A phenylalanine marks one end of a largely hydrophobic groove in the target, a minor fimbrial subunit from Enterobacteriaceae. The binder is a 66-residue miniprotein. All structures and changes in binding described here are computed by a model that predicts and rates each interface, and none is measured.

Target sequence: MLKPSLKIAFCLALFSAAVQADPLISVTGNVVASPCTVDTNTVNKTVDLGSLQRLDLQNAGEGGDWHDFELLLTNCPLGTVTVKAQLSGTPAPGDATAWQNSGSSGNMALRITSRDHLTIIAPGSSLTSNVNTSNRTASFLLSAKMFTPQGNAVAGTFQSVMNVDFTWQ

Starting binder: EDPYYLLLKAVKEINEKARKKGLQPVPIIFIKAGGGPEIKDVEVEFLSEEEDSITYRLRIRLKKKQ

Here is the predicted structure of the unmutated complex.
């Protein structure tokens, strides 16, 4: 452990221009084997939460309207019983149960829940769905909204990315 | 042209690599509000490729607000 002093000198010389970076969303995902086919409308889905301009959210926990969406799997082989969905993304600052807003709106985050709004689905959650043997499909019925975990939302843009990795059990 | 063309192109790249390994494509869900996101660039980095899996990173650069 005799070489700690060399690292300090490199850090000071390199970052005169850090102020110029464009906004960036960075998401890591895993592709693993899945017995079912991911439906075409699920592979690249955009969920539009409406207008941010009308949300003047002051108090912690306040949010916009819920917007339902579905993740659909088809052509599940005979003997497939359940499908697991691993949901990944960046947790919101100060609320690990919410998803980061990568847009410019301050103190805003994404809440994702089950369709009935009773189960909070945080980044890193794993969901399980039973395969419907009549039509060989599995689906995950979800809902999303913007909200302000700490209150005092600041106007701006709102964007978030969720990756979904499917596995079989 | 679809305003999310760059994202679709990046997702296609991931799914083509997955298909070559016999893996299913994965969904990427873009959630937005307000004036909508303007995507400047999308880059895919493959972090690891195993026999039965691929780990990747998406970097989505957004255009600055006006």

The binder's first strand, residues 27 to 32, lies in the groove, pairing with the target's backbone around Val43 to Leu49 on one side and Phe158 to Val164 on the other. Its third strand pairs with the target's Pro23 to Val31. Each mutant is made from, and compared with, the best design so far, called the template.

The first mutant changes Ile29 to Gln in the first strand and Arg59 to Trp in the third, and predicted affinity is lower. Ile29 rests against the target's Lys45, Leu71 and Met162, and Arg59 against its Leu24. The mutant has no reliable modelled position. A polar amide may suit the greasy groove poorly, but either mutation could be responsible.

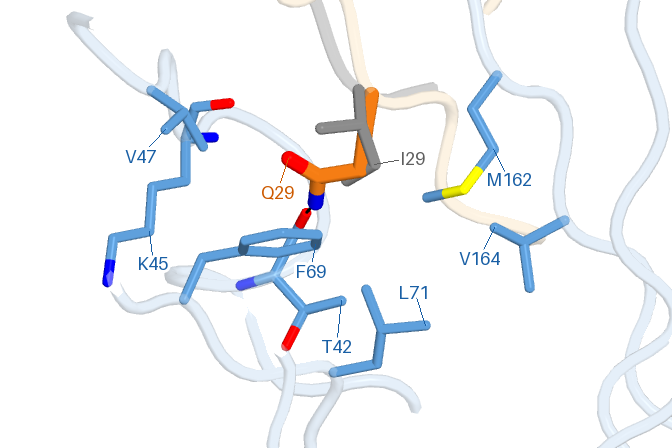
Binder Ile29 to Gln, with the old side chain gray, the new one orange, and target residues including Lys45, Leu71 and Met162 blue. Dashes in these pictures mark polar contacts in a single prediction; the text follows the consensus of the predictions, so the two can differ.

Changing Ile28 to Val and Leu58 to Tyr, in the same two strands, leaves predicted affinity about the same. Val28 only grazes the target, while Tyr58 keeps the backbone hydrogen bond to target Val27 and adds packing against it. The template stays.

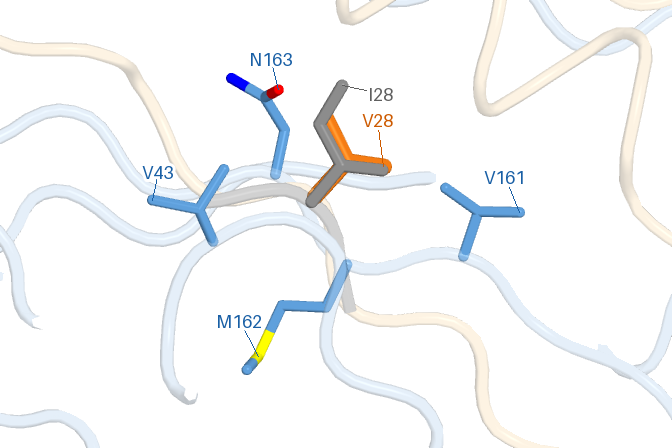
Binder Ile28 to Val near target Val43, Val161 and Asn163.

With Pro37 to Asn and Tyr56 to Phe, predicted affinity increases. In the loop after the first strand, proline merely leans on target Gln159, whereas asparagine's amide allows hydrogen bonds to the target's Thr157 and Gln159. In the third strand, Phe56 gives up tyrosine's hydrogen bond to target Asn163 but still covers target Gly29 and Val31. Both mutations enter the template.

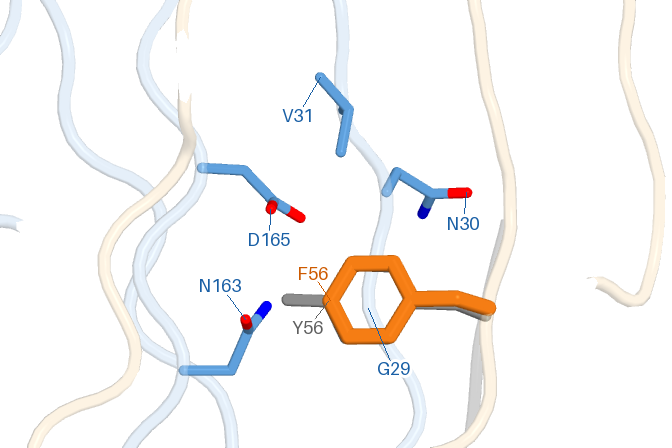
Binder Tyr56 to Phe beside target Gly29, Val31 and Asn163.

A mutant carrying Ile29 to Tyr and Leu62 to Phe ranks lower. Tyr29 reaches the target's Phe69 and hydrogen bonds to the backbone of its Thr42 and Glu70, but binder Pro25 and Pro27 lose packing on target Val43 and Thr42. Phe62, in the third strand, keeps leucine's contacts. The larger ring at 29 may disturb the fit of its neighbours.

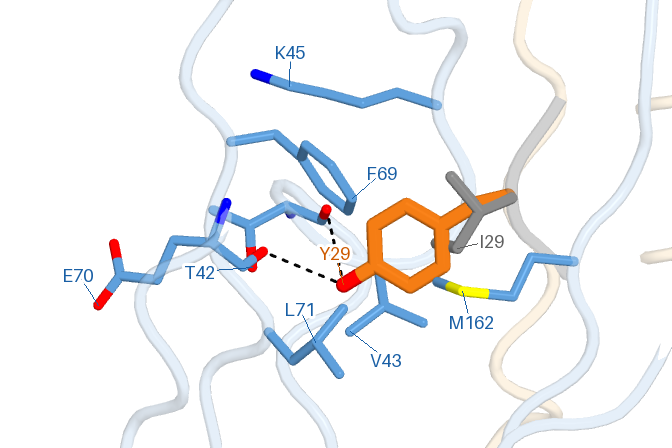
Binder Ile29 to Tyr among target Thr42, Phe69, Glu70 and Leu71.

Val26 to Leu and Ala33 to Tyr, at opposite ends of the first strand, are expected to give a weaker binder. Val26 touches target Val31, and Ala33 nestles among the target's Leu52, Met146 and Phe158. The model cannot place the mutant with confidence. Plausibly, a space that fits a methyl group cannot hold tyrosine.

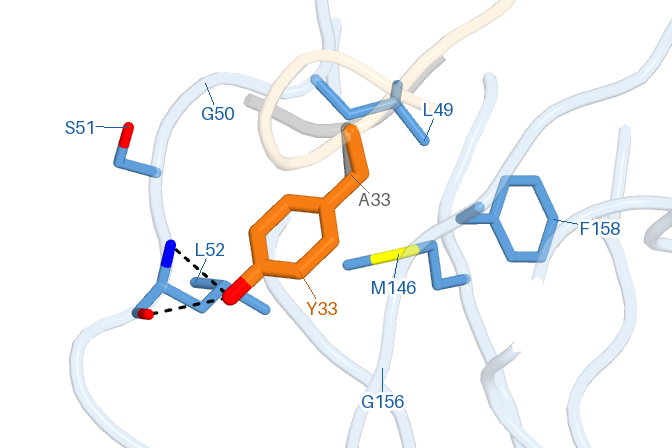
Binder Ala33 to Tyr among target Leu52, Met146 and Phe158.

Two loop mutations, Gln24 to Gly and Gly36 to Ser, raise predicted affinity. Gln24 lies against target Ser34, while Gly24 forms a backbone hydrogen bond with target Val32, perhaps because glycine lets the chain turn more freely. Ser36 remains at the fringe of the interface. Both are carried forward.

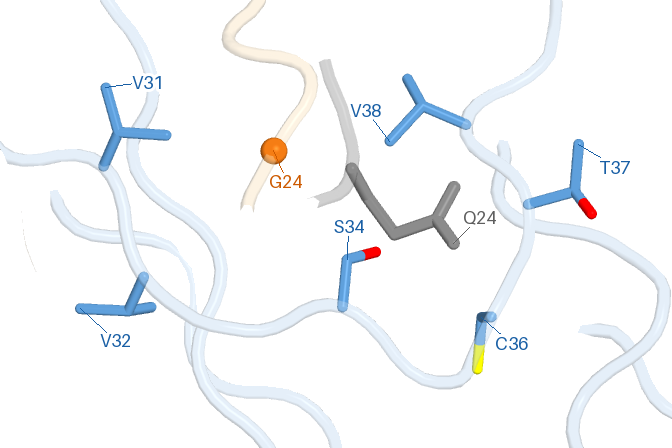
Binder Gln24 to Gly near target Val32 and Ser34.

When Val11 to Gln in the helix accompanies Ile60 to Phe in the third strand, predicted affinity falls sharply. Val11 scarcely meets the target, but Ile60 both pairs with and packs against target Ile25. Crowding by the ring is one possible cause, though there is no dependable structure to show it.

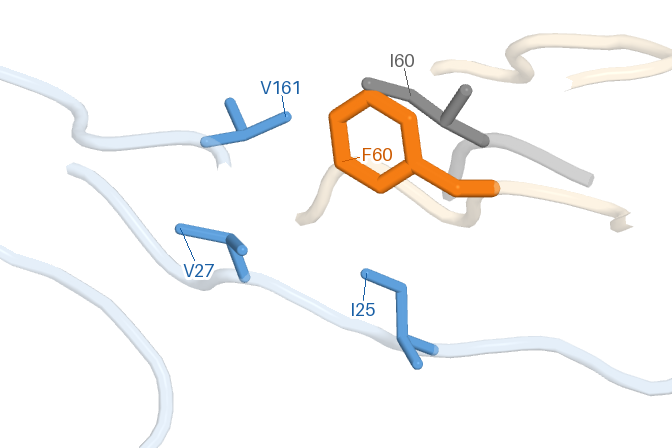
Binder Ile60 to Phe beside target Ile25, Val27 and Val161.

Arg61 to Lys with Leu62 to Lys, at the end of the third strand, makes the design far less likely to bind, by the model. Arg61 has little contact, whereas Leu62 sits against the target's Pro23, Ile25 and Gln159. The mutant's placement is uncertain, but a charge in this mostly nonpolar spot is the likelier problem.

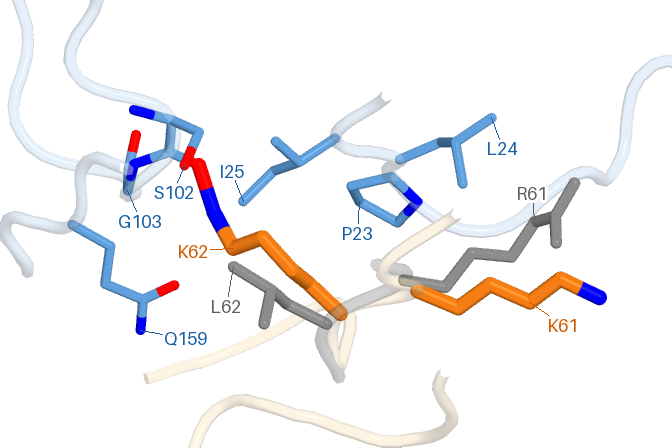
Binder Leu62 to Lys and Arg61 to Lys near target Pro23, Leu24, Ile25 and Gln159.

Gly35 to Asn, in the loop after the first strand, is expected to make a stronger binder. Glycine only brushes target Thr157. Asparagine packs against it, hydrogen bonds to the backbone of target Gly156, and pairs its own backbone with target Phe158. This lone mutation earns the credit, probably by fastening the loop to the groove's edge, and joins the template.

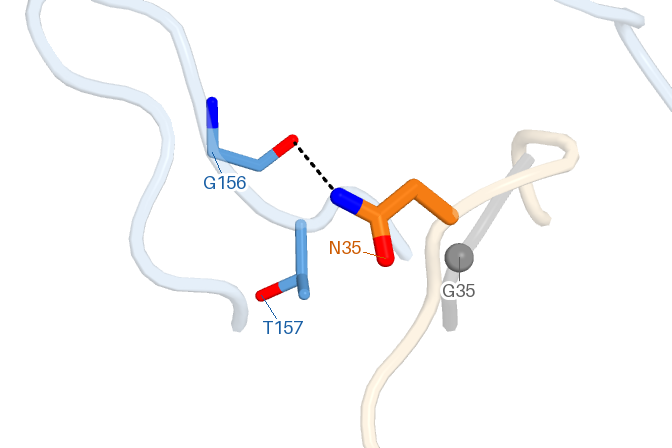
Binder Gly35 to Asn beside target Gly156 and Thr157.

For Val26 to Ala with Pro27 to Gly, where the first strand begins, predicted affinity is higher. Ala26 still touches target Val31. Gly27 gives up proline's packing on the target's Thr42, Val43, Val164 and Phe166, but its backbone hydrogen bonds to target Asn163, and binder Ile28 now pairs with target Val43 and Lys45. Better strand pairing may outweigh the lost packing. Both mutations are kept.

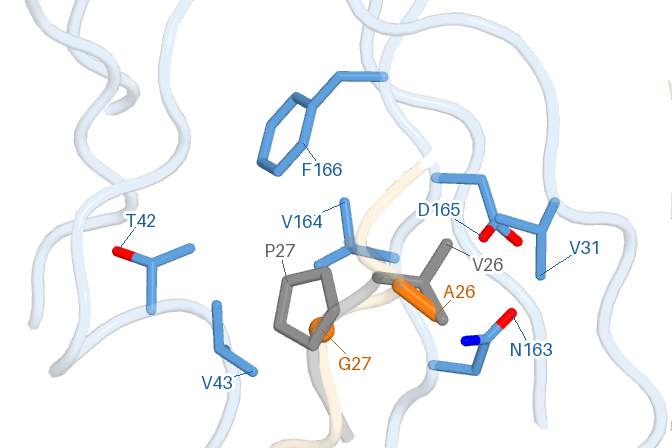
Binder Pro27 to Gly and Val26 to Ala near target Val31, Val43, Asn163 and Val164.

The mutant with Pro25 to Leu and Phe56 to Asn ranks far lower. In the template, loop residue Pro25 lies on the target's Val38 and Val43, and Phe56 on its Gly29 and Val31. No trustworthy complex emerges. Losing the ring's nonpolar cover, the proline's rigidity, or both could account for the drop.

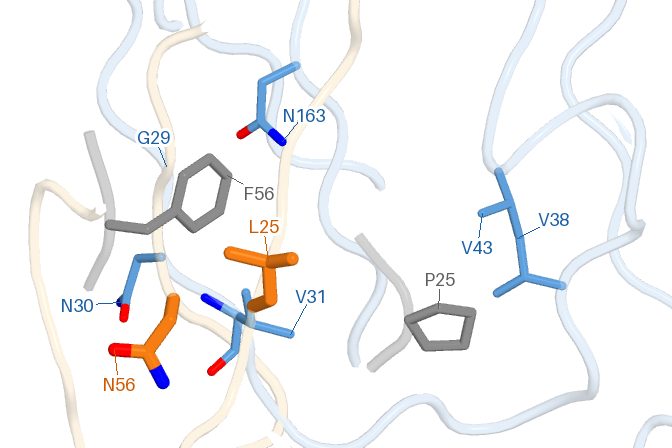
Binder Pro25 to Leu and Phe56 to Asn, laid onto the template's pose, near target Gly29, Val31, Val38 and Val43.

Leu8 to Val in the helix and Ser36 to Phe in the loop increase predicted affinity. Val8 largely withdraws from target Asn44, and Phe36 touches the target as lightly as serine does. Elsewhere, binder Lys32 and Arg61 gain packing on target Asp48 and Asp22, respectively. The mutated residues' own contacts do not explain the gain, but both pass into the template.

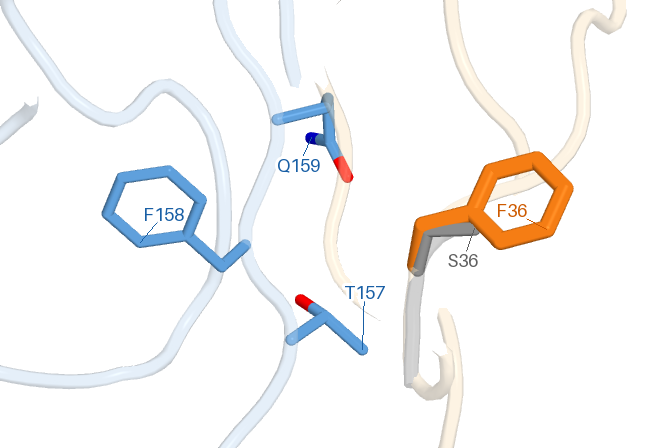
Binder Ser36 to Phe near target Thr157, Phe158 and Gln159.

After Leu7 to Lys and Asn37 to Arg, predicted affinity is much lower. Lys7, in the helix, adds hydrogen bonds to the target's Asn44 and Lys45. Arg37, however, loses asparagine's side-chain bonds to target Thr157 and Gln159, and binder Asn35 loses its hold on target Gly156 to Phe158. The long side chain seems to unseat the loop.

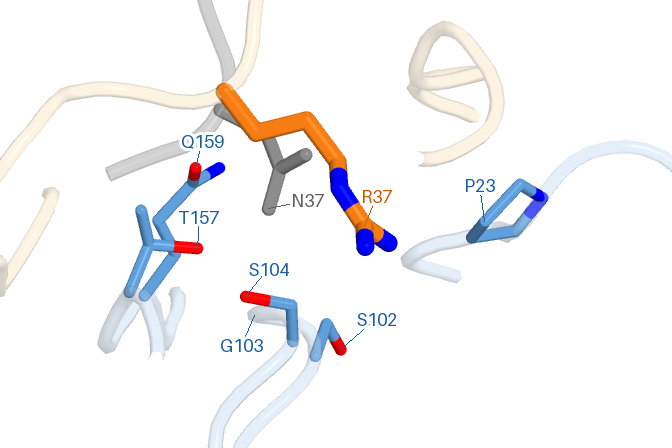
Binder Asn37 to Arg near target Ser102, Thr157 and Gln159.

Ile28 to Val, now paired with Leu47 to Ile in the second strand, ranks about level with the template and is not adopted. Val28 loses packing on target Asn163 but keeps the backbone bonds to target Val43 and Lys45. Either residue at 47 hardly reaches target Thr28. Position 28 appears to work mainly through its backbone.

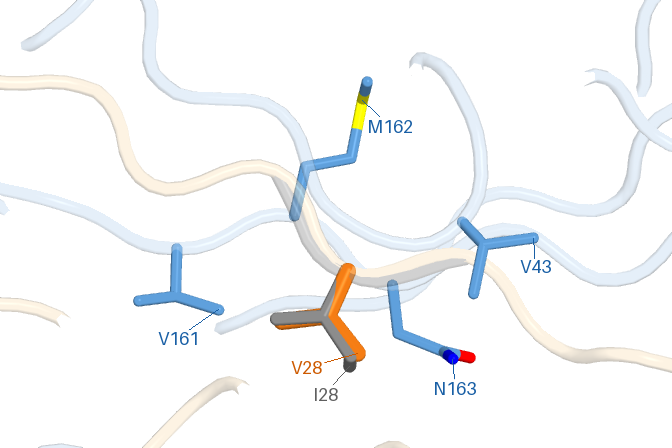
Binder Ile28 to Val beside target Val43, Met162 and Asn163.

Reverting Gly27 to Pro on its own decreases predicted affinity. Proline recovers its packing on the target's Thr42, Val43, Val164 and Phe166, and the hydrogen bonds to target Asn163 and Val164 persist. The contacts therefore do not explain the loss, though proline's rigid ring may strain the strand.

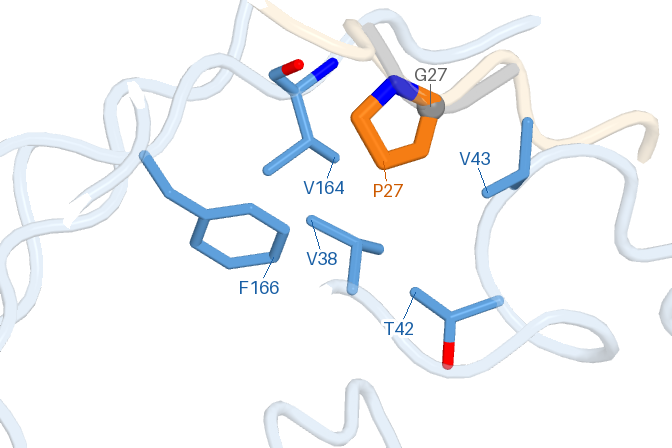
Binder Gly27 to Pro among target Thr42, Val43, Val164 and Phe166.

Combining Gly27 to Pro with Phe56 to Tyr also gives a mutant that ranks lower. Pro27 packs as before but lacks glycine's backbone bond to target Asn163, while Tyr56 hydrogen bonds to that residue. Since proline alone is unfavorable, this pair says little about tyrosine.

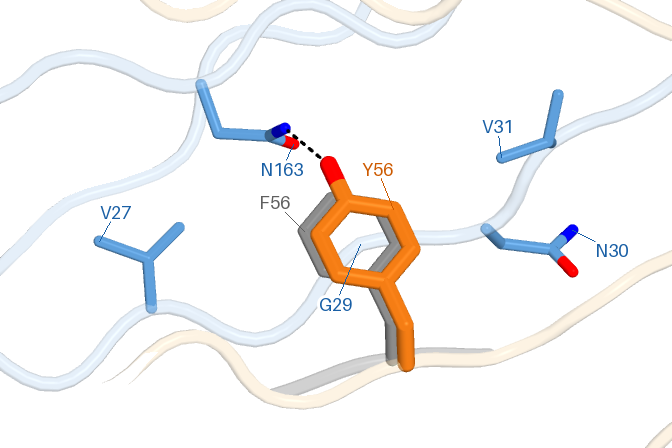
Binder Phe56 to Tyr near target Gly29, Val31 and Asn163.

Asp52 to Tyr, in the loop before the third strand, together with Phe56 to Arg is expected to yield a much weaker binder. Asp52 only skims the target's Val31 to Ala33, whereas arginine puts a charge where Phe56 covers its Gly29 and Val31. That mismatch is a reasonable suspect, although the model finds no convincing arrangement.

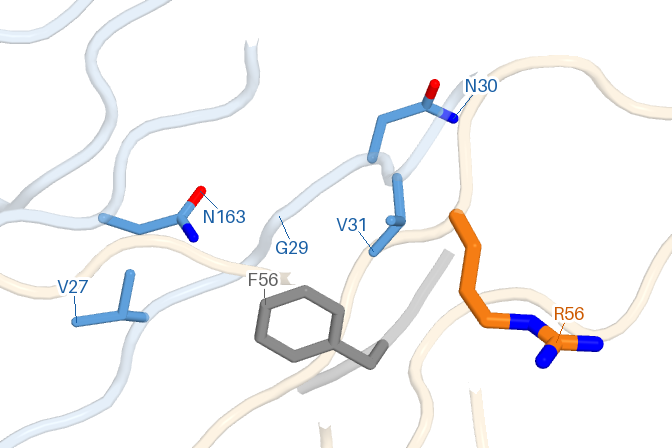
Binder Phe56 to Arg, laid onto the template's pose, near target Gly29, Val31 and Asn163.

With Val11 to Asn and Ala26 to Tyr, predicted affinity decreases steeply. Asn11 adds a hydrogen bond to the backbone of target Val43. Tyr26 spreads over the target's Gly29, Val31 and Asn163 to Asp165 and hydrogen bonds to Asn163, with which binder Gly27 and Ile28 lose contact. The ring may gain its contacts at the strand's expense.

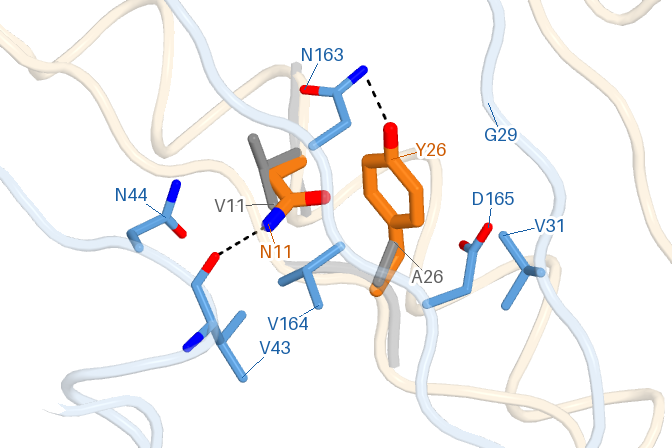
Binder Ala26 to Tyr and Val11 to Asn near target Val31, Val43, Asn44 and Asn163.

Phe56 to Tyr alone makes the design less likely to bind, by the model. Tyrosine hydrogen bonds to the target's Asn163 and Asp165, but its packing shifts from target Val31 to Asn30. The new bonds may not repay the cost of stripping water from the hydroxyl, and the template keeps phenylalanine.

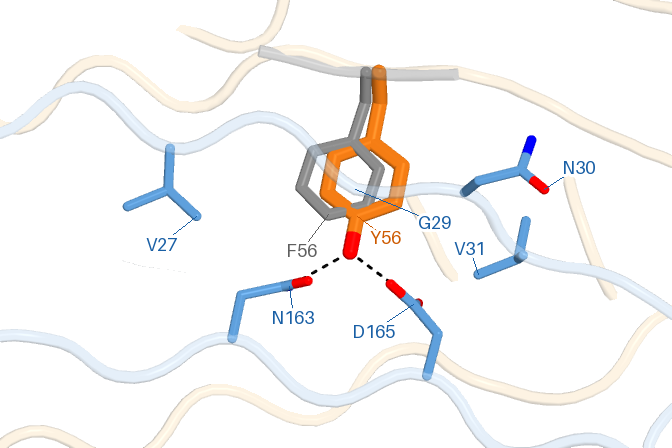
Binder Phe56 to Tyr among target Asn30, Val31, Asn163 and Asp165.

The best design overall carries Leu8 to Val, Gln24 to Gly, Val26 to Ala, Pro27 to Gly, Gly35 to Asn, Gly36 to Phe (by way of Ser), Pro37 to Asn and Tyr56 to Phe. Its predicted affinity is far higher than the starting binder's, and its interface is modelled with confidence.

Final binder: EDPYYLLVKAVKEINEKARKKGLGPAGIIFIKAGNFNEIKDVEVEFLSEEEDSITFRLRIRLKKKQ

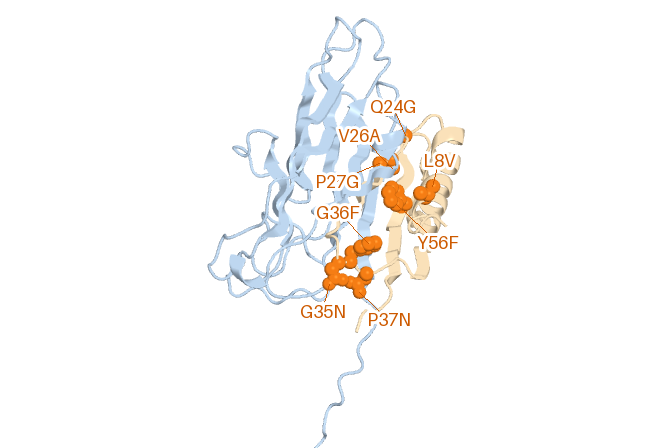
The whole final complex, with the target pale blue, the binder pale orange, and side chains that differ from the start as orange spheres.

Against this target, the predictions favor a binder strand that pairs with both edges of the groove and fills it with moderately sized nonpolar side chains: Ile29 against target Leu71 and Met162, Ile31 against target Val47, Leu49 and Leu110, and the small Ala33 against target Phe158. Binder Lys32 adds a salt bridge to target Asp48. Leading into the strand, glycine is preferred to proline at 27, and small residues at 24 and 26 belong to favorable pairs. In the loop beyond, asparagines at 35 and 37 supply hydrogen bonds to the target's Gly156 to Gln159. The third strand fares best with phenylalanine at 56 and with aliphatic residues retained at 60 and 62.

The predictions disfavor a hydroxyl on the ring at binder position 56. Less certainly, because these mutations come in pairs, they also disfavor aromatic bulk at 26, 29, 33 and 60, polar or charged replacements at 29, 56 and 62, and arginine at 37. Added contacts alone are a poor guide, since several mutants gain hydrogen bonds or packing and still rank lower.